The starting design is a 126-residue nanobody directed at a HEAT repeat domain-containing protein from a Thorarchaeota archaeon. All structures and outcomes here are computed predictions, and none has been measured in an assay.

Target sequence: MVDELLREIKSEDQQVVLNAIDRLGILPDSDATSALTACLKDPRYMVRLFAAVQLGERKDPSAIPSLIESLHDSSLFVRQTAAGALENIGGPKALAAVKKAEAEGLLLDELPDGIILGPV

Starting nanobody: QVQLVESGGGLVQAGGSLRLSCAASGRNIRFYPMGWFRQAQGKEREFVATIILRNVLAYYTNSVKGRFTISRDDATNTVYLQMNSLKPEDTAIYYCAAAEDPDEYSVSRPEGYDYWGQGTQVTVSS

Predicted structure:
Amino acid sequence: MVDELLREIKSEDQQVVLNAIDRLGILPDSDATSALTACLKDPRYMVRLFAAVQLGERKDPSAIPSLIESLHDSSLFVRQTAAGALENIGGPKALAAVKKAEAEGLLLDELPDGIILGPV
Amino acid sequence: QVQLVESGGGLVQAGGSLRLSCAASGRNIRFYPMGWFRQAQGKEREFVATIILRNVLAYYTNSVKGRFTISRDDATNTVYLQMNSLKPEDTAIYYCAAAEDPDEYSVSRPEGYDYWGQGTQVTVSS
Repeated sequence: MVDELLREIKSEDQQVVLNAIDRLGILPDSDATSALTACLKDPRYMVRLFAAVQLGERKDPSAIPSLIESLHDSSLFVRQTAAGALENIGGPKALAAVKKAEAEGLLLDELPDGIILGPV
Repeated sequence: QVQLVESGGGLVQAGGSLRLSCAASGRNIRFYPMGWFRQAQGKEREFVATIILRNVLAYYTNSVKGRFTISRDDATNTVYLQMNSLKPEDTAIYYCAAAEDPDEYSVSRPEGYDYWGQGTQVTVSS
């Protein structure tokens, strides 16, 4: 139920929250996008990261403004995940925002010590 | 609480391939960043690869990029390291590790990981 999931995303137990985010991602209700968008503000980066993935998979354009904000997230992991989500949703505003974030150096694929983003 | 058991190591000639597996029990690894580290004789444990989220984010040390691929199967609670084009320099004990909450600065460091396997030996002969 959406109401139960809305309570679970406020849990202090990260695994409870991440499991609820997975459930919200596949829930057919349109209110799930609003709940997932709220998770993009969670102080825990894993919660923000899981939410960005699910928003991209849902392909709901209403999430685009919030995902654009996530391109400036403090976590590199969240920034890169938000970019992938925006590309998955698509559209000129989403794609332009990703290109701008890349040009600003927000989506670096090489870290110090020779650590680089690669295929999964 | 989390137990990690590596397998798939062995002796292989240079240019060959191996696939390492890391079977996890105790907890669902879906919610953990997972990594592979290696330790050659007389050296410190070094980062090889990490997968932050299935099908989304993975990072590699530069010397293995293009040759190694990390993956995970949440249904079997298992992490894999596909190692292609193996070189003698890849000879080491390979360790699987799980982290509760690493960031981009700790994800490549052993101190960023909370649970460790016992390791599996990979030996690459020329």

Residues are numbered sequentially along each chain, not by an antibody scheme. CDR1 meets the target helix bearing Gln15, Asn19 and Asp22. CDR2 covers a hydrophobic surface around target Phe50, Val53 and Phe77, while binder Ala58 and Tyr60 pair through their backbones with the target's C-terminal strand and tail. CDR3 reaches target Tyr45, Phe77 and Ile115. Every mutation is in the binder.

## Variant 1: position 101

Asp101 to Glu lengthens a CDR3 side chain that only grazes target Tyr45 and Met46. The variant comes out ahead of the start in the prediction and becomes the running best. Glu101 lies lightly against target Gln14 and Tyr45. The extra methylene may help it reach the ring, but such faint contacts do not explain the gain.

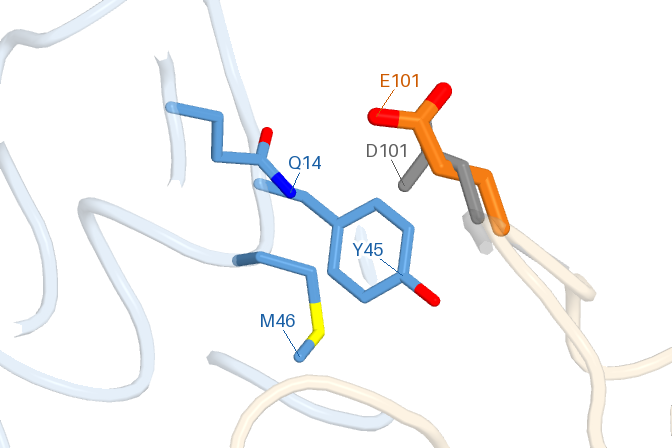
Asp101 to Glu near target Gln14, Tyr45 and Met46, with the old side chain gray, the new one orange and target residues blue. In every panel, a dashed line is a polar contact in that particular model; the text counts only contacts that most of the models share.

## Variant 2: positions 58, 59, 102 and 104

The mutations are Ala58 to Leu, Tyr59 to Leu, Pro102 to Leu and Glu104 to Asn. On the target, Ala58 touches Val120, Tyr59 spans Phe77, Leu111 and the strand, Pro102 bonds to Tyr45, and Glu104 rests on Leu76, Phe77 and Leu111.

Predicted affinity is lower. Both backbone bonds made by the mutated positions survive, but Leu58 leaves target Val120, and Leu59 and Asn104 leave target Leu111. Binder Tyr60 also loses its hydrogen bond to target Pro119. Thinner packing is a plausible cause.

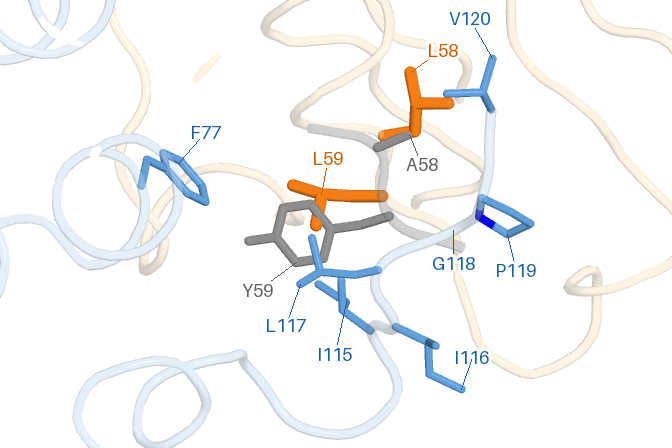
Tyr59 to Leu and Ala58 to Leu, with target Phe77 and Ile115 through Val120.

## Variant 3: positions 52 and 53

Ile52 to Leu and Leu53 to Pro alter residues that contact target Phe77 and target Leu49, Phe50 and Val53, respectively. The modelled interface improves, and both mutations are carried forward.

Leu52 stays on target Phe77, while Pro53 settles against target Met46 and Phe50. Binder Arg54 now forms a salt bridge with target Asp22 and lies across Phe50 and Val53. Proline restricts the backbone and may favor this loop shape, although the two mutations are not separated.

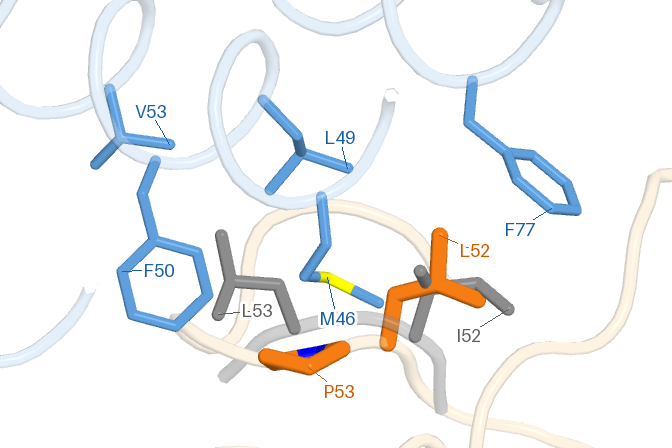
Leu53 to Pro and Ile52 to Leu, with target Met46, Leu49, Phe50, Val53 and Phe77.

## Variant 4: positions 57 and 108

Leu57 to Asp replaces a side chain lying on target Phe77, Gln80 and Leu117, and Ser108 to Thr enlarges one on target Ile115. Computed binding goes down. Asp57 hydrogen-bonds to target Gln80 and Thr108 to target Asp113, but position 57 leaves Phe77 and binder Tyr59 leaves Ile115. The new bonds probably do not repay the cost of placing a charge on a hydrophobic surface.

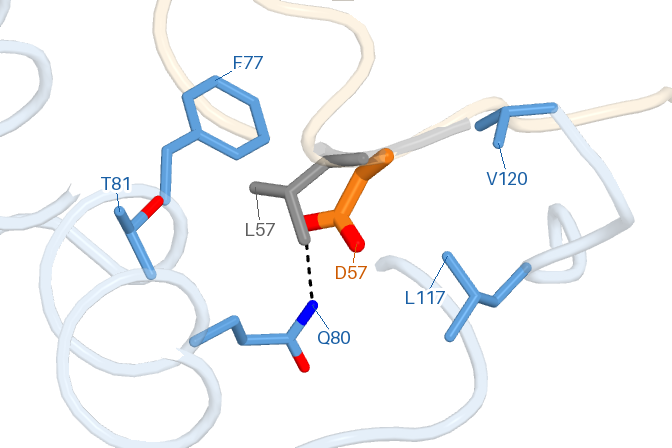
Leu57 to Asp, with target Phe77, Gln80, Thr81, Leu117 and Val120.

## Variant 5: position 102

Pro102 to Val changes a residue whose backbone bonds to target Tyr45. The prediction is essentially unchanged, and the running best keeps Pro102. Valine makes the same bond, which suggests that the proline ring is not needed to position it.

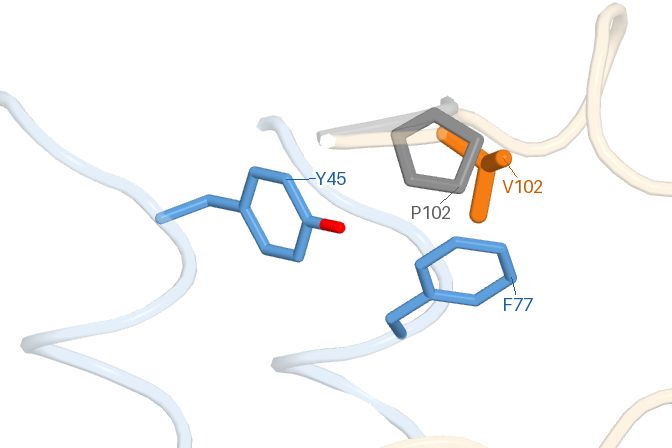
Pro102 to Val, with target Tyr45 and Phe77.

## Variant 6: positions 51 and 59

Ile51 to Gln, at a position without stable target contact, accompanies Tyr59 to Phe. Besides its packing, Tyr59 hydrogen-bonds to target Gln80 in the running best. Computed binding holds level, and neither mutation is kept. Gln51 merely brushes target Val120. Phe59 gives up target Gln80 and Ile116 but retains Phe77, Leu111, Ile115 and Leu117, so the ring appears to matter more than the hydroxyl.

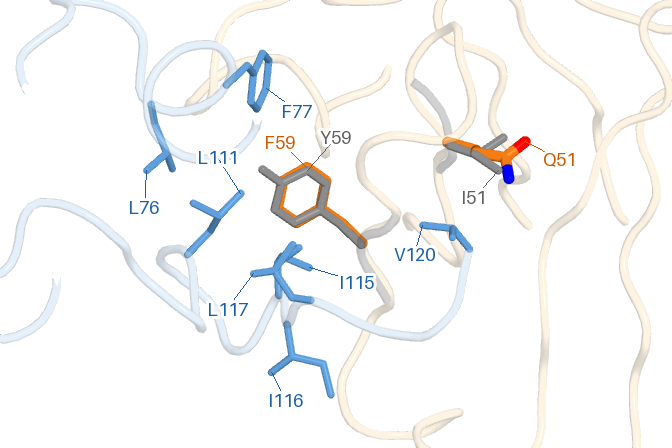
Tyr59 to Phe and Ile51 to Gln, with target Phe77, Leu111, Ile115, Leu117 and Val120.

## Variant 7: positions 32, 52, 54 and 108

This variant combines Tyr32 to Phe, Leu52 to Met, Arg54 to Gly and Ser108 to Gly. On the target, Tyr32 skims Gln15, Leu52 touches Phe77, Ser108 touches Ile115, and Arg54 bridges Asp22 and Glu57.

Predicted affinity is about the same, so the running best stands. Met52 keeps target Phe77, but Phe32 loses contact, the glycines make little, and both salt bridges of position 54 vanish. Those bridges may contribute little, as is common for exposed ion pairs, or another mutation may compensate.

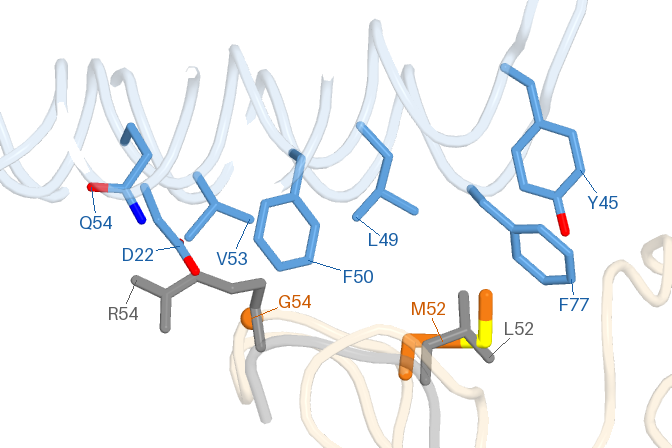
Arg54 to Gly and Leu52 to Met, with target Asp22, Phe50, Val53 and Phe77.

## Variant 8: positions 31, 56, 58 and 104

The mutations are Phe31 to Tyr, Val56 to Leu, Ala58 to Val and Glu104 to Asp. Phe31 nestles among target Gln15, Leu18, Asn19 and Phe50, and the other three touch target Val53, Val120 and the Leu76–Phe77 pair, respectively.

The modelled interface deteriorates sharply. Tyr31 adds a hydrogen bond to target Asn19, while binder Arg30 loses its own, and Leu56 keeps target Val53. Val58 leaves target Val120, Asp104 leaves target Leu76, and the bond from binder Tyr60 to target Pro119 breaks again. Crowding at the tail may contribute, though no single cause is isolated.

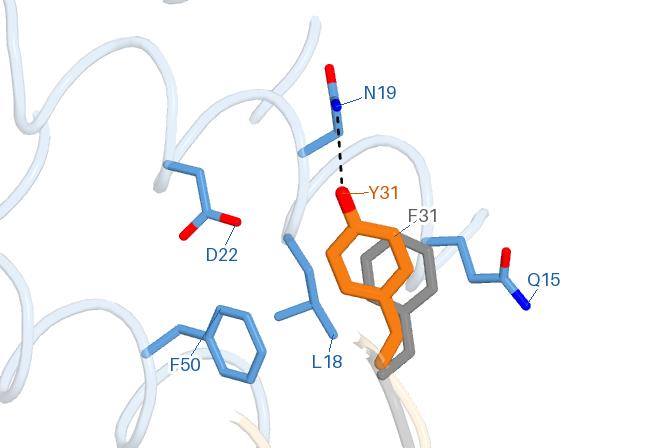
Phe31 to Tyr, with target Gln15, Leu18, Asn19, Asp22 and Phe50.

## Variant 9: positions 30, 54, 57 and 58

Arg30 to Tyr and Arg54 to Val replace both partners of target Asp22. They come with Leu57 to Trp, on target Phe77, Gln80 and Leu117, and Ala58 to Leu, beside target Val120.

The variant comes out far behind in the prediction. Tyr30 hydrogen-bonds to target Asp22, but neither position can now offset its charge. Trp57 trades target Phe77 for a bond to Thr81, and binder Tyr60 again loses its bond to target Pro119. Lost charge pairing and a poorer fit could both be responsible.

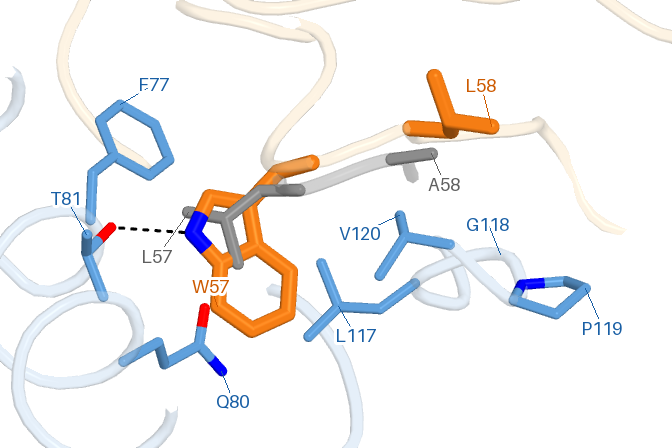
Leu57 to Trp and Ala58 to Leu, with target Phe77, Gln80, Thr81, Leu117 and Val120.

## Variant 10: positions 53, 54, 101 and 107

Pro53 to Ile and Arg54 to Ile alter the loop over target Phe50. Glu101 to Met and Val107 to Asp replace residues on target Tyr45 and Phe77, respectively.

The combination is computed to be strongly unfavorable. Ile53 contacts target Leu49, Phe50 and Val53, but Ile54 and Met101 have no stable partner, and Asp107 leaves target Phe77. A carboxylate is poorly suited to that ring, and disruption of both loops likely adds to the loss.

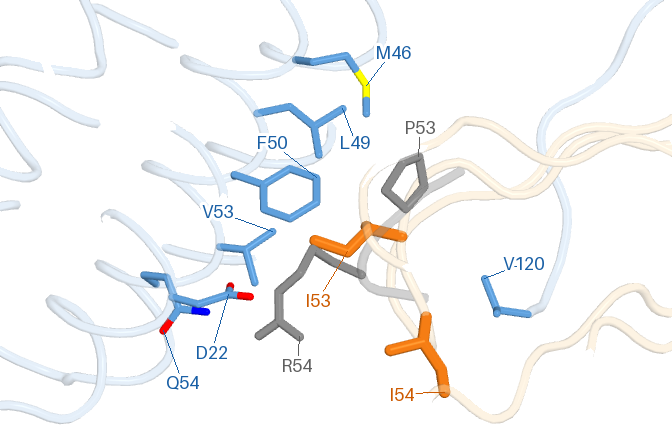
Pro53 to Ile and Arg54 to Ile, with target Asp22, Met46, Leu49, Phe50 and Val53.

## Variant 11: positions 30, 51, 57 and 101

Here the mutations are Arg30 to Ser, Ile51 to Phe, Leu57 to Thr and Glu101 to Thr. On the target, Arg30 engages Asn19 and Asp22, Leu57 covers Phe77, Gln80 and Leu117, and Glu101 rests on Tyr45, while Ile51 has no partner.

Predicted affinity is much lower. Ser30 only grazes target Phe50, Thr57 retains just target Leu117, and Phe51 and Thr101 make no lasting contact. The three shortened side chains apparently cannot reach their former partners.

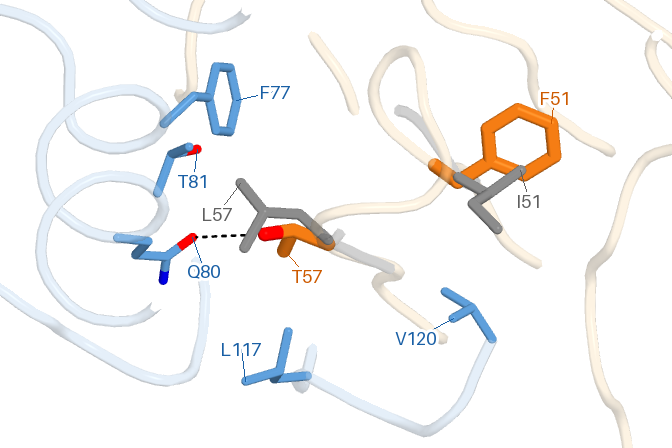
Leu57 to Thr and Ile51 to Phe, with target Phe77, Gln80, Thr81, Leu117 and Val120.

## Variant 12: positions 32, 57, 58 and 109

Tyr32 to Lys, Leu57 to Tyr, Ala58 to His and Arg109 to Asn are made together. The first three lie at target Gln15, Phe77 and Val120, respectively, and Arg109 forms a salt bridge with target Asp113.

Computed binding goes down steeply. Lys32 and Asn109 lose contact. Tyr57 bonds to the backbone of target Gln80 and Thr81 but leaves Phe77, and His58 bonds to target Pro119 while binder Tyr60 no longer does. The added hydrogen bonds seem not to make up for the displaced packing.

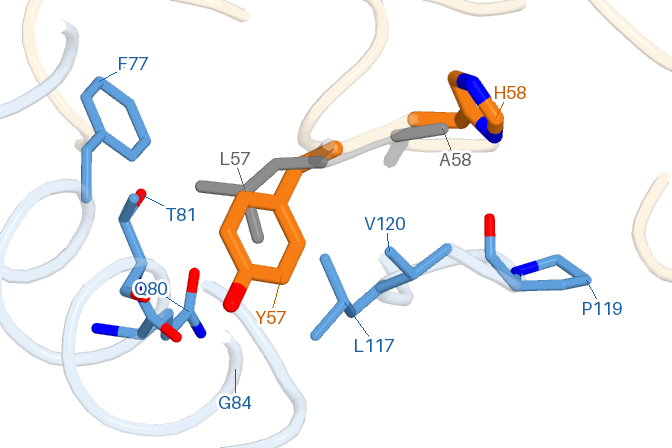
Leu57 to Tyr and Ala58 to His, with target Phe77, Gln80, Thr81, Pro119 and Val120.

## Variant 13: position 53

Pro53 to Ile is tested alone, at the contact with target Met46 and Phe50. The variant comes out behind in the prediction. Ile53 exchanges target Met46 for Leu49, and binder Arg54, Leu57 and Ala58 lose target Phe50, Leu117 and Val120, respectively. These spreading losses suggest that proline shapes the whole loop.

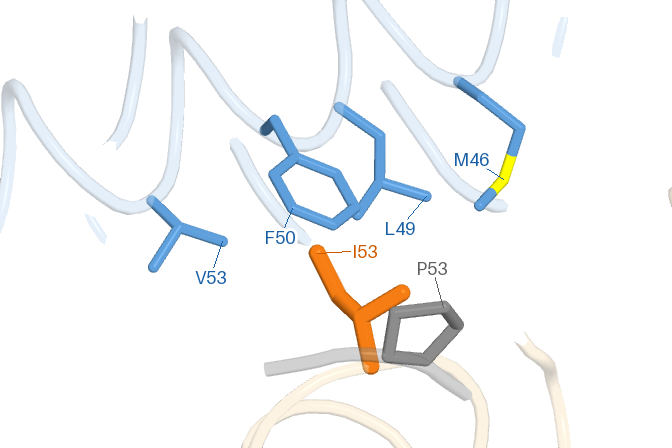
Pro53 to Ile, with target Met46, Leu49, Phe50 and Val53.

## Variant 14: positions 59, 102, 107 and 109

The mutations are Tyr59 to Phe, Pro102 to Val, Val107 to Leu and Arg109 to Asn. On the target, Tyr59 spans Phe77 and the strand, Pro102 bonds to Tyr45, Val107 touches Phe77, and Arg109 pairs with Asp113.

Predicted affinity is higher, and all four enter the running best. Phe59 and Val102 keep their main contacts, Leu107 lies on target Phe77, and Asn109 gives up the salt bridge. Binder Val56 gains target Thr81, and binder Glu104 gains target Leu111. Fuller packing around Phe77 by the larger leucine is a possible explanation, but that mutation is not tested alone.

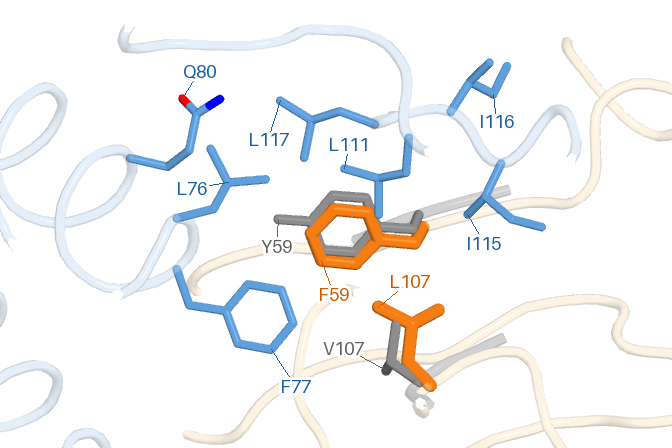
Tyr59 to Phe and Val107 to Leu, with target Leu76, Phe77, Leu111, Ile115 and Leu117.

## Variant 15: position 56

Val56 to Met lengthens a side chain seated among target Leu49, Val53 and Thr81. The mutation is computed to be unfavorable. Met56 loses target Thr81, and binder Ala58 loses target Val120. The compact, branched valine probably fits this site better than a long, flexible chain.

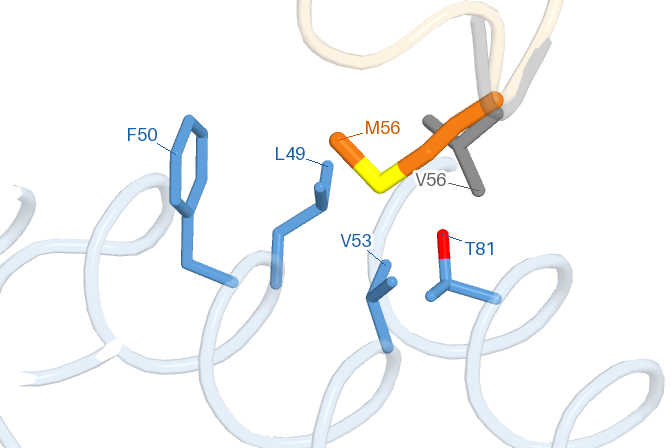
Val56 to Met, with target Leu49, Phe50, Val53 and Thr81.

## The best design and what the target favors

Variant 14 is the best overall, with a confidently modelled interface and a predicted affinity far above that of the start. It carries Ile52 to Leu, Leu53 to Pro, Tyr59 to Phe, Asp101 to Glu, Pro102 to Val, Val107 to Leu and Arg109 to Asn.

Final nanobody: QVQLVESGGGLVQAGGSLRLSCAASGRNIRFYPMGWFRQAQGKEREFVATILPRNVLAFYTNSVKGRFTISRDDATNTVYLQMNSLKPEDTAIYYCAAAEEVDEYSLSNPEGYDYWGQGTQVTVSS

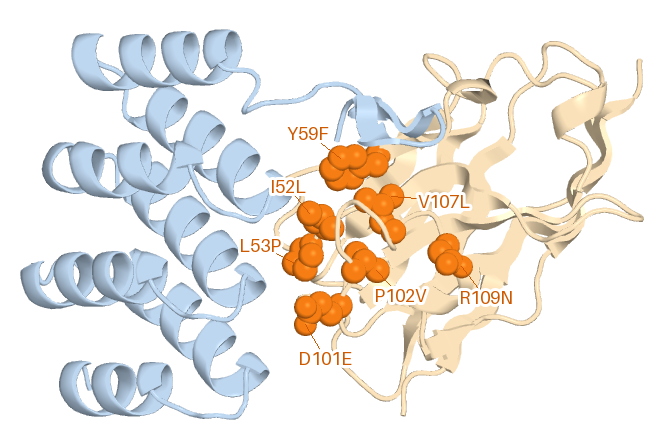
The final complex, with the target pale blue, the binder pale orange and side chains that differ from the start as orange spheres.

The predictions favor a hydrophobic enclosure of target Phe77, formed by binder Leu52, Leu57, Leu107 and an aromatic ring at 59, with Glu104 alongside. Binder Phe31 and Pro53 cover target Phe50. Single mutations support proline over isoleucine at 53, valine over methionine at 56, and glutamate over aspartate at 101, while 102 accepts proline or valine.

At the edges, the favored designs pair binder Arg30 with target Asp22 and keep a small residue at 58, where the backbone runs along the target's tail. The salt bridges of binder Arg54 and Arg109 appear more expendable. The predictions argue against enlarging Ala58, replacing Arg30, putting polar or bulky aromatic residues at 57, and introducing aspartate at 107, although each of these is seen only with other mutations. Overall, they favor close nonpolar packing over hydrogen bonds gained at its expense.